Scientist: A phenylalanine lies among aliphatic side chains, with arginines nearby, at this site on peptide deformylase from an unclassified Chloroflexota bacterium.

The target sequence is MAIRQIGDPVLHAPAKRPTLPKAELEALVARMFASMVAAQGIGIAAPQVGVALRIAIMDVDEAGIVAIDPRIEWTSDELEDTSEGCLSVRGFYGMLQRPAAARLVALDLNARRFTLEGDELGAQCMLHETDHLSGTLYVQHLRSREDLRSVDPDETEEVTA

The starting minibinder, 69 residues long, is RKIKKISIFVFEVKSEDGKPPFLLVVFKVYFEDGSVKLNLEFIDEEEFDGLEERIEELLREFLKEVEKQ

Modelled complex:
């Protein structure tokens, strides 16, 4: 499945709260998961597979967390430097500054509310994926041109979402 | 590889307090075989007066690199 790349309109506009039946949500999530795994990502948002819905998968440490209509409820005042890649900005990674910790509230596939808290890569993934649902890519948070790097063909990007 | 289409996108990167804005320029090259290649460039505020010329220059440089591959 083709991952949509920067410039595709679906990536640059706010996504909508899903109203799909559970079976359709499950089918979409399966497609998203397959696309994420094939591209070796640790997260993916529905706009990246061409669907303008507020759905994300966060797979840090293979957690496979599916979040329906996720919202960032809280972020720390403390910031940390991150190194981020995105499946929709192929061939690049960037150095950003993000909150060191975050709390996310979402629905699961059974429409039950849950909260996810994290720091380090967990917080980074939550913020990265929820940005996609607002039409924001990480490159829009860069502080300078020197913070955007191209990926050496022989180099492995540690985290990509 | 034969080029099918080139798309150019320009995004303003929001400045924080006291920081000047800059532009993110994306060159998106579509090839006849269905593959896509990206190049991302930044244009600082001091270059805004010649923006069109600067974008054309950057595109020309990128296309030279594409042809080497």
């Amino acid at each position: 499945m083709a991952i949509r790349q920067i410039g595709d309109p679906v990536l640059h506009a706010p996504a909508k709260r899903p109203t799909l039946p559970k079976a359709e949500l499950e089918a979409l999530v399966a497609r998203m998961f397959a696309s994420m795994v094939a591209a070796q990502g640790i997260g993916i948002a529905a706009p990246q597979v061409g669907v303008a819905l507020r759905i994300a998968i966060m797979d840090v440490d293979e957690a496979g967390i599916v979040a329906i209509d996720p919202r960032i409820e809280w972020t720390s005042d403390e910031l940390e430097d991150t190194s981020e890649g995105c499946l929709s900005v192929r061939g690049f990674y960037g150095m950003l500054q993000r909150p060191a910790a975050a709390r996310l509230v979402a629905l699961d596939l059974n429409a039950r509310r849950f909260t996810l808290e994290g720091d380090e890569l967990g917080a980074q993934c939550m913020l990265h994926e929820t940005d996609h649902l607002s039409g924001t890519l990480y490159v829009q948070h860069l502080r300078s041109r020197e913070d955007l790097r191209s990926v050496d063909p022989d180099e492995t990007e540690e985290v990509t979402a | 590889r034969k080029i099918k289409k080139i798309s150019i996108f320009v995004f303003e990167v929001k400045s924080e307090d006291g920081k000047p804005p800059f532009l993110l320029v994306v060159f998106k090259v579509y090839f006849e075989d269905g593959s896509v290649k990206l190049n991302l460039e930044f244009i600082d505020e001091e270059e805004f007066d010649g923006l069109e010329e600067r974008i054309e220059e950057l595109l020309r440089e990128f296309l030279k690199e594409v042809e080497k591959q």

Colleague: The structures and binding effects are all computed rather than measured, so they may be mistaken. The binder meets the target with three strands, and residues are the binder's unless we call them the target's.

Scientist: Val13 in the first strand touches target Gln140, while loop residue Glu47 has no steady partner. Would you estimate that p.Val13Ile/p.Glu47Tyr strengthens, weakens or preserves binding?

Colleague: Preserves it, by this estimate. Ile13 still meets target Gln140 and Tyr47 finds no partner, so the added bulk seems to offer little. The baseline changes only when a variant improves on it.

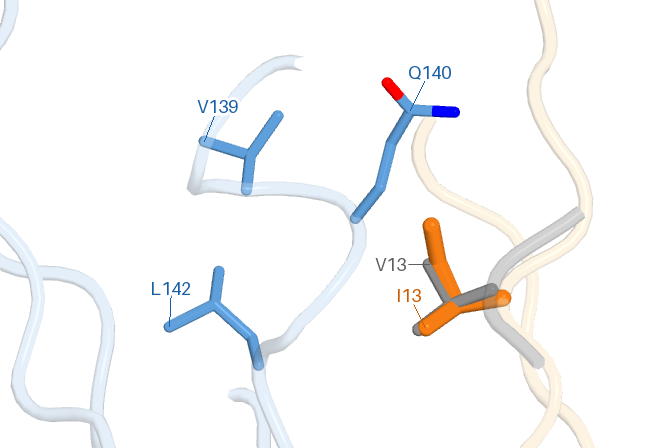
The p.Val13Ile site, with the old side chain gray, the new one orange, and target Val139, Gln140 and Leu142 blue. The close-ups each come from a single predicted structure, whose polar contacts are dashed; only those that persist from model to model count as bonds in the text.

Scientist: Phe22 in the second strand touches target Ser144, Phe42 in the third lies against target Leu142, Arg145 and Leu148, and loop residue Lys19 is free. Will the target be bound less tightly after p.Lys19Val/p.Phe22His/p.Phe42Met?

Colleague: Yes, much less tightly, in the prediction. No reliable placement emerges, so contacts cannot say which mutation is responsible.

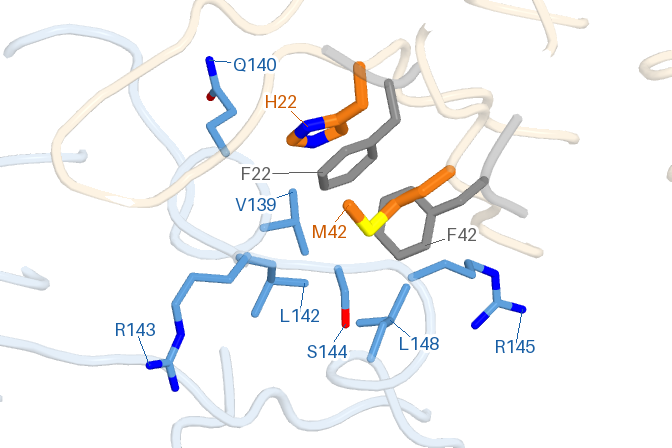
Mutations p.Phe22His/p.Phe42Met beside target Leu142, Ser144 and Arg145.

Scientist: Leu24 in the second strand rests on target Val139. Does p.Leu24Tyr/p.Phe42Tyr/p.Glu47Gln enhance binding?

Colleague: No, it sharply reduces predicted binding and leaves the pose uncertain. The tyrosines may crowd nonpolar surfaces or bury unpaired hydroxyls.

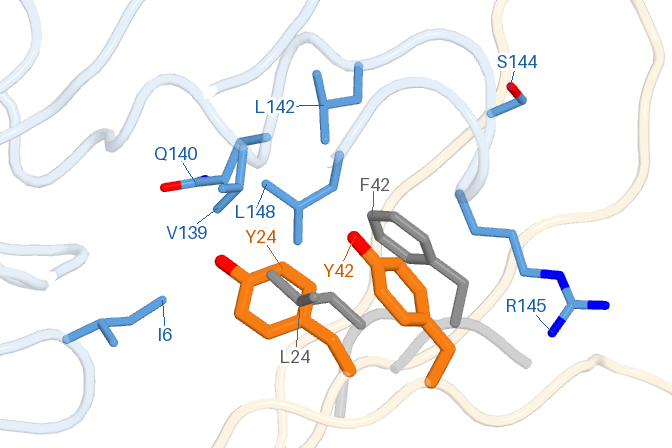
Mutations p.Leu24Tyr/p.Phe42Tyr near target Val139, Leu142 and Leu148.

Scientist: In the third strand, Val36 hydrogen-bonds through its backbone to target Arg90, and Leu40 nestles against target Val89, Phe92 and Leu148. Does p.Val36Thr/p.Leu40Gln leave binding unchanged?

Colleague: No, computed binding falls steeply, with no dependable pose. I suspect the polar amide suits that greasy patch poorly, though Thr36 could contribute.

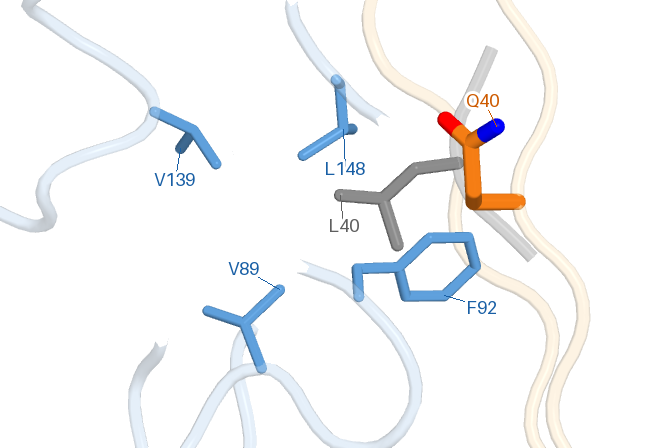
Mutation p.Leu40Gln amid target Val89, Phe92 and Leu148.

Scientist: Phe9 in the first strand covers target Gly7. What is your estimate for p.Phe9Arg: stronger, weaker or preserved binding?

Colleague: Weaker, by this estimate. The placement is unresolved, but a long, charged side chain may be awkward against that target loop.

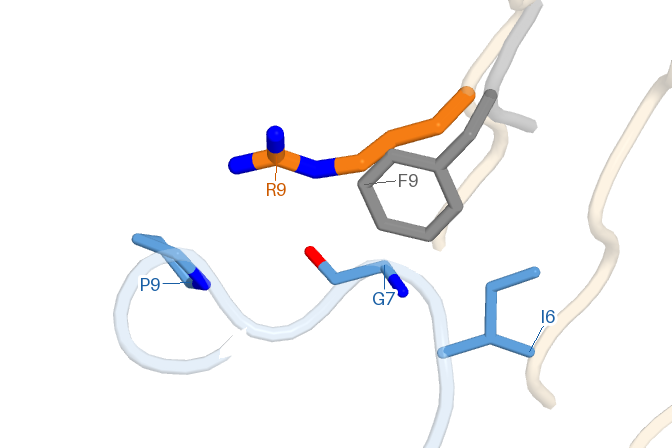
Mutation p.Phe9Arg beside target Ile6, Gly7 and Pro9.

Scientist: Will binding be looser with p.Phe9Ser at the same spot?

Colleague: No, it is predicted to be about equally tight. Ser9 only grazes target Gly7, suggesting the ring is dispensable. The baseline keeps Phe9.

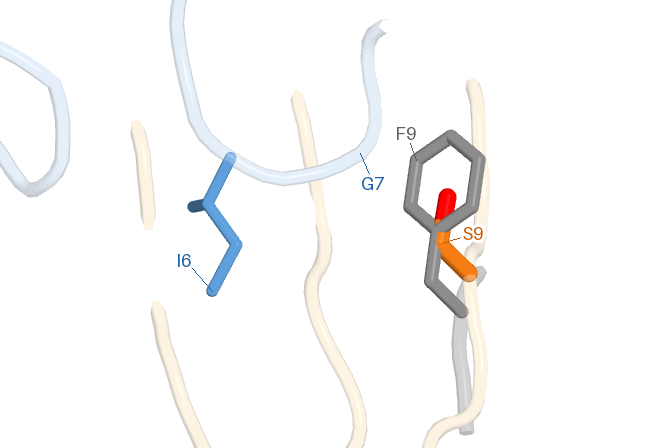
Mutation p.Phe9Ser beside target Ile6 and Gly7.

Scientist: Lys28 in the second strand hydrogen-bonds to the backbone of target Gln5 and Ile6. Does p.Phe9Arg/p.Lys28Leu/p.Leu40Met enhance binding?

Colleague: No, it reduces modelled binding, and the pose is unclear. Arg9 alone could account for that, although leucine also cannot make lysine's side-chain hydrogen bonds.

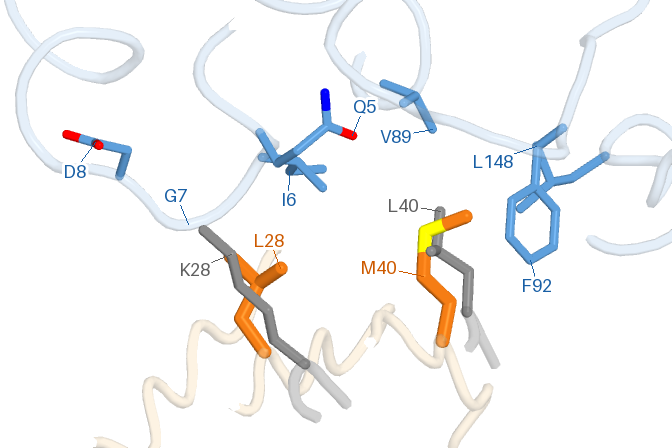
Mutations p.Lys28Leu/p.Leu40Met with target Gln5, Ile6 and Phe92.

Scientist: Back to Phe22 and Phe42, around target Ser144 and Arg145. Does p.Phe22Asn/p.Phe42Met leave binding unchanged?

Colleague: No, predicted binding goes up, and this becomes the baseline. Asn22 brushes target Arg143 and Ser144, while Met42 lies against target Leu142, Ser144 and Arg145. Slimmer side chains may fit this stretch better. Met42 also appeared alongside Val19 and His22, so that earlier loss probably involved one or both of them.

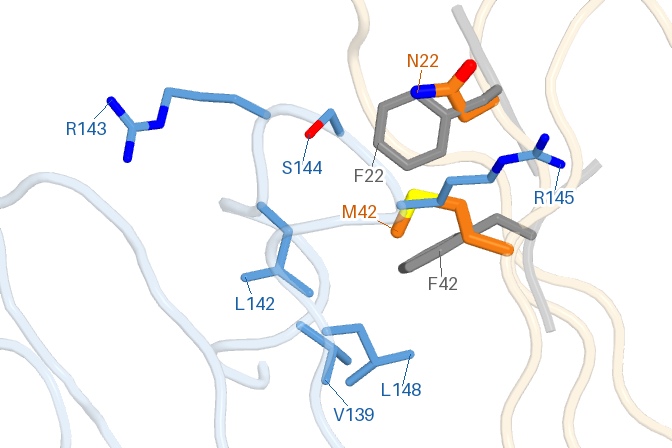
Mutations p.Phe22Asn/p.Phe42Met along target Leu142 through Arg145.

Scientist: Leu40 now touches target Val89 and Phe92, Met42 sits as you describe, and Lys37 on their strand has no lasting contact. How do you expect p.Lys37Glu/p.Leu40Thr/p.Met42Glu to affect binding?

Colleague: It weakens it greatly, by this estimate, leaving no trustworthy pose. Making two hydrophobic contact residues polar is a plausible cause.

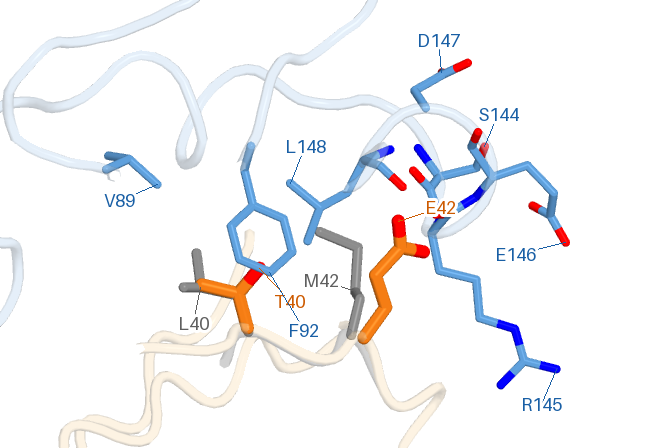
Mutations p.Leu40Thr/p.Met42Glu overlaid on the earlier pose, with target Val89, Phe92 and Arg145.

Scientist: Will the target be held less tightly after milder changes at two of those positions, p.Lys37Arg/p.Leu40Ile?

Colleague: Yes, far less tightly, as modelled. Arg37 stays free, and Ile40 reaches target Phe92 and Leu148 but loses target Val89. Val36 also loses its bond to target Arg90. The patch may care about side-chain branching, though Ile40 is not isolated here.

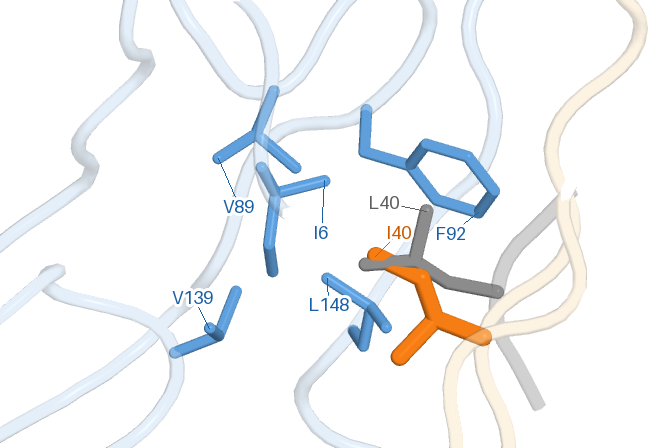
Mutation p.Leu40Ile amid target Val89, Phe92 and Leu148.

Scientist: Val26 in the second strand leans on target Ile6. Does p.Phe9Arg/p.Val26Leu/p.Leu40Asn enhance binding?

Colleague: No, it cuts predicted binding severely, with no settled placement. Arg9 is already suspect, and a polar Asn40 probably adds to the damage.

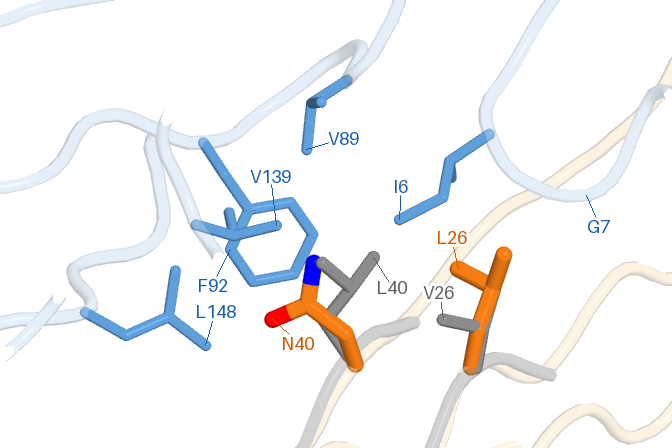
Mutations p.Val26Leu/p.Leu40Asn overlaid on the earlier pose, with target Ile6, Val89 and Phe92.

Scientist: In the first strand, Phe11 touches target Ile6 and His12, and Val13 meets target Gln140. Glu16 in the following loop is unengaged. Does p.Phe11Tyr/p.Val13Thr/p.Glu16Tyr leave binding unchanged?

Colleague: No, computed binding rises, and all three join the baseline. Tyr11 touches target Gly7 and His12, hydrogen-bonding to the latter, and Thr13 stays on target Gln140. Tyr16 lies against target His141 and Arg143, bonding to the histidine's backbone. The backbones of Glu12 and Lys14 also gain bonds to target Gln140. This wider polar network may explain the gain, but no single mutation can claim it.

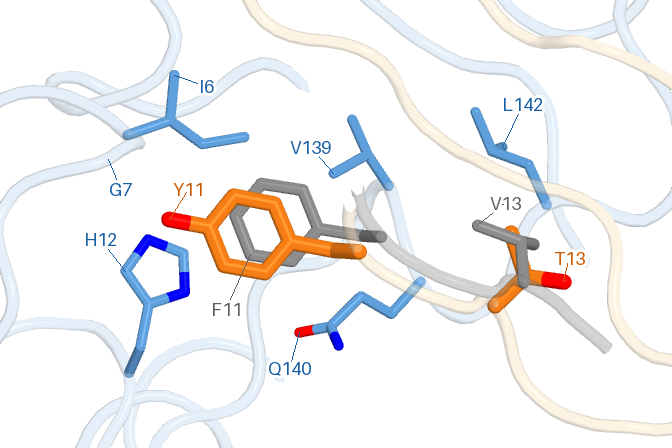
Mutations p.Phe11Tyr/p.Val13Thr near target Gly7, His12 and Gln140.

Scientist: Asp44 in the third strand touches target Arg145 and bonds to its backbone, but sits near the like-charged target Glu146. Would p.Asp44Pro strengthen, weaken or preserve binding?

Colleague: Strengthen it, by this estimate, so Pro44 is carried forward. It makes no steady contact itself, while Tyr16 trades its hydrogen bond for packing against target Leu79 and Arg98. Relief of charge repulsion or a stiffer backbone could be responsible.

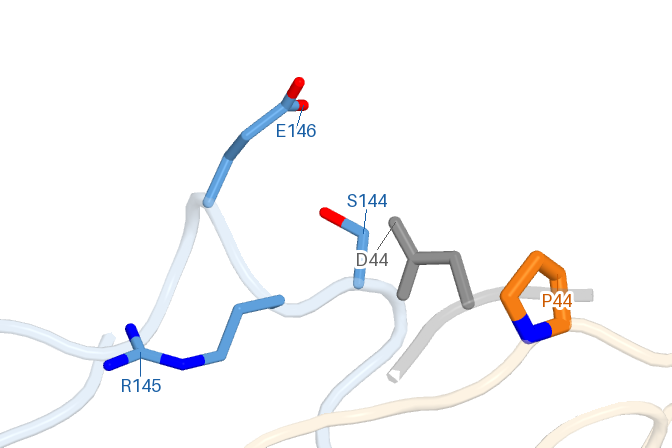
Mutation p.Asp44Pro beside target Ser144, Arg145 and Glu146.

Scientist: Leu40 now contacts target Val89, Phe92, Val139 and Leu148, and its backbone bonds to target Arg145. Will binding be looser after p.Leu40Gln alone?

Colleague: Yes, much looser, in the prediction. The binder adopts a different pose, with Gln40 against target Val66 and Leu109 and bonded to that valine's backbone. This suggests leucine anchors the binder in the hydrophobic patch.

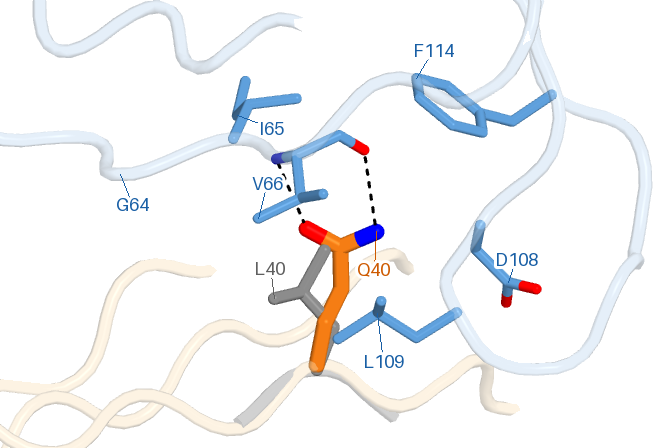
Mutation p.Leu40Gln near target Val66 and Leu109, with the previous binder overlaid on the variant's pose.

Scientist: Loop residue Lys14 bonds through its backbone to target Gln140 and His141, while Lys64 in the helix has no steady partner. Does p.Lys14Ile/p.Lys64Arg enhance binding?

Colleague: No, predicted binding is essentially unaltered, and the baseline stands. Ile14 keeps both bonds and adds contact with target Thr136 and His141, so the backbone seems to matter most here.

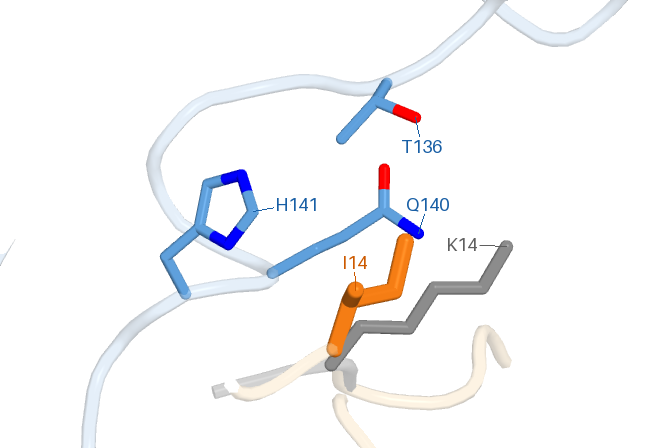
Mutation p.Lys14Ile with target Thr136, Gln140 and His141.

Scientist: Leu38 in the third strand sits against target Ile6, Val89 and Phe92. Does p.Leu38Arg leave binding unchanged?

Colleague: No, modelled binding drops heavily. Arg38 hydrogen-bonds to target Gln5 and the backbone of target Arg90, but the leucine's packing disappears, and Leu40 loses target Val89 and Val139. The polar bonds apparently cannot repay that loss.

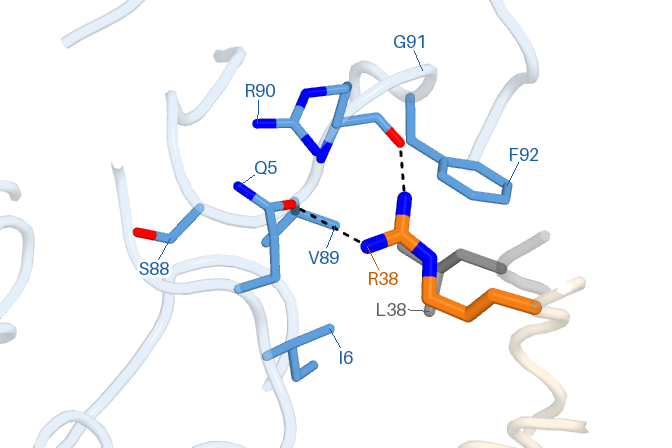
Mutation p.Leu38Arg among target Gln5, Ile6, Val89 and Arg90.

Scientist: Phe9 still covers target Gly7, Lys14 has its backbone bonds, and Lys28 bonds to the backbone of target Ile6. What is your best estimate for p.Phe9Thr/p.Lys14Ile/p.Lys28Ile?

Colleague: Binding weakens greatly, by this estimate. Thr9 loses contact, Ile14 keeps its backbone bonds, and Ile28 merely skims target Ile6 and Gly7. Since Ser9 and Ile14 are tolerated in other variants, losing the Lys28 hydrogen bond is my main suspect, though it is never tested alone.

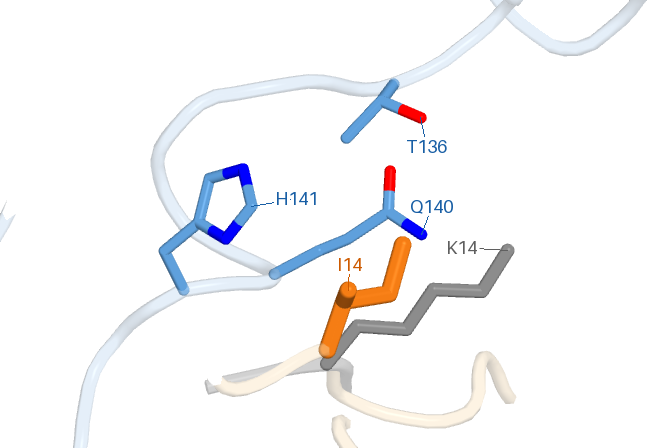
Mutation p.Lys14Ile beside target Thr136, Gln140 and His141.

Scientist: Which design comes out best overall?

Colleague: The one carrying p.Phe11Tyr/p.Val13Thr/p.Glu16Tyr/p.Phe22Asn/p.Phe42Met/p.Asp44Pro. It is predicted to bind far better than the start, with a confidently modelled interface.

Its sequence is RKIKKISIFVYETKSYDGKPPNLLVVFKVYFEDGSVKLNLEMIPEEEFDGLEERIEELLREFLKEVEKQ

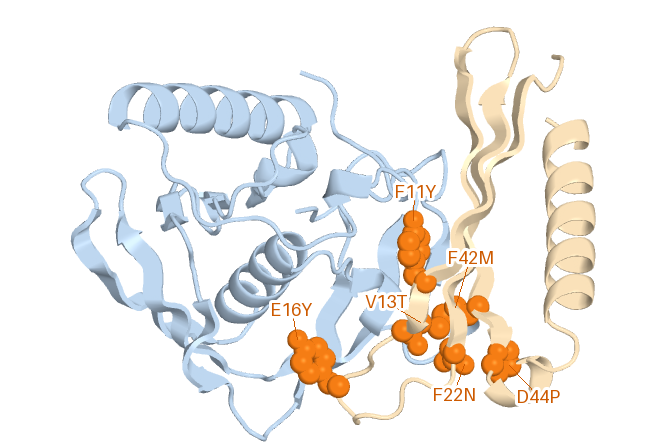
The final complex, with the target pale blue, the binder pale orange and side chains that differ from the start as orange spheres.

Scientist: So what does this target want from a binder?

Colleague: The predictions favor leucines at positions 38 and 40, covering target Ile6, Val89, Phe92, Val139 and Leu148, with Leu24 and Val26 alongside. Around that core they favor hydrogen bonding, from Lys28 to the backbone of target Ile6, and from the backbone of positions 12 and 14 to target Gln140 and His141. Tyr11, Thr13 and Tyr16 are favored as a group, small polar Asn22 and flexible Met42 as a pair, and proline over aspartate at 44, near target Glu146.

They argue against arginine at 9 or 38 and polar side chains at 40, where even isoleucine is doubtful. More tentatively, they discourage aliphatic replacements for Lys28.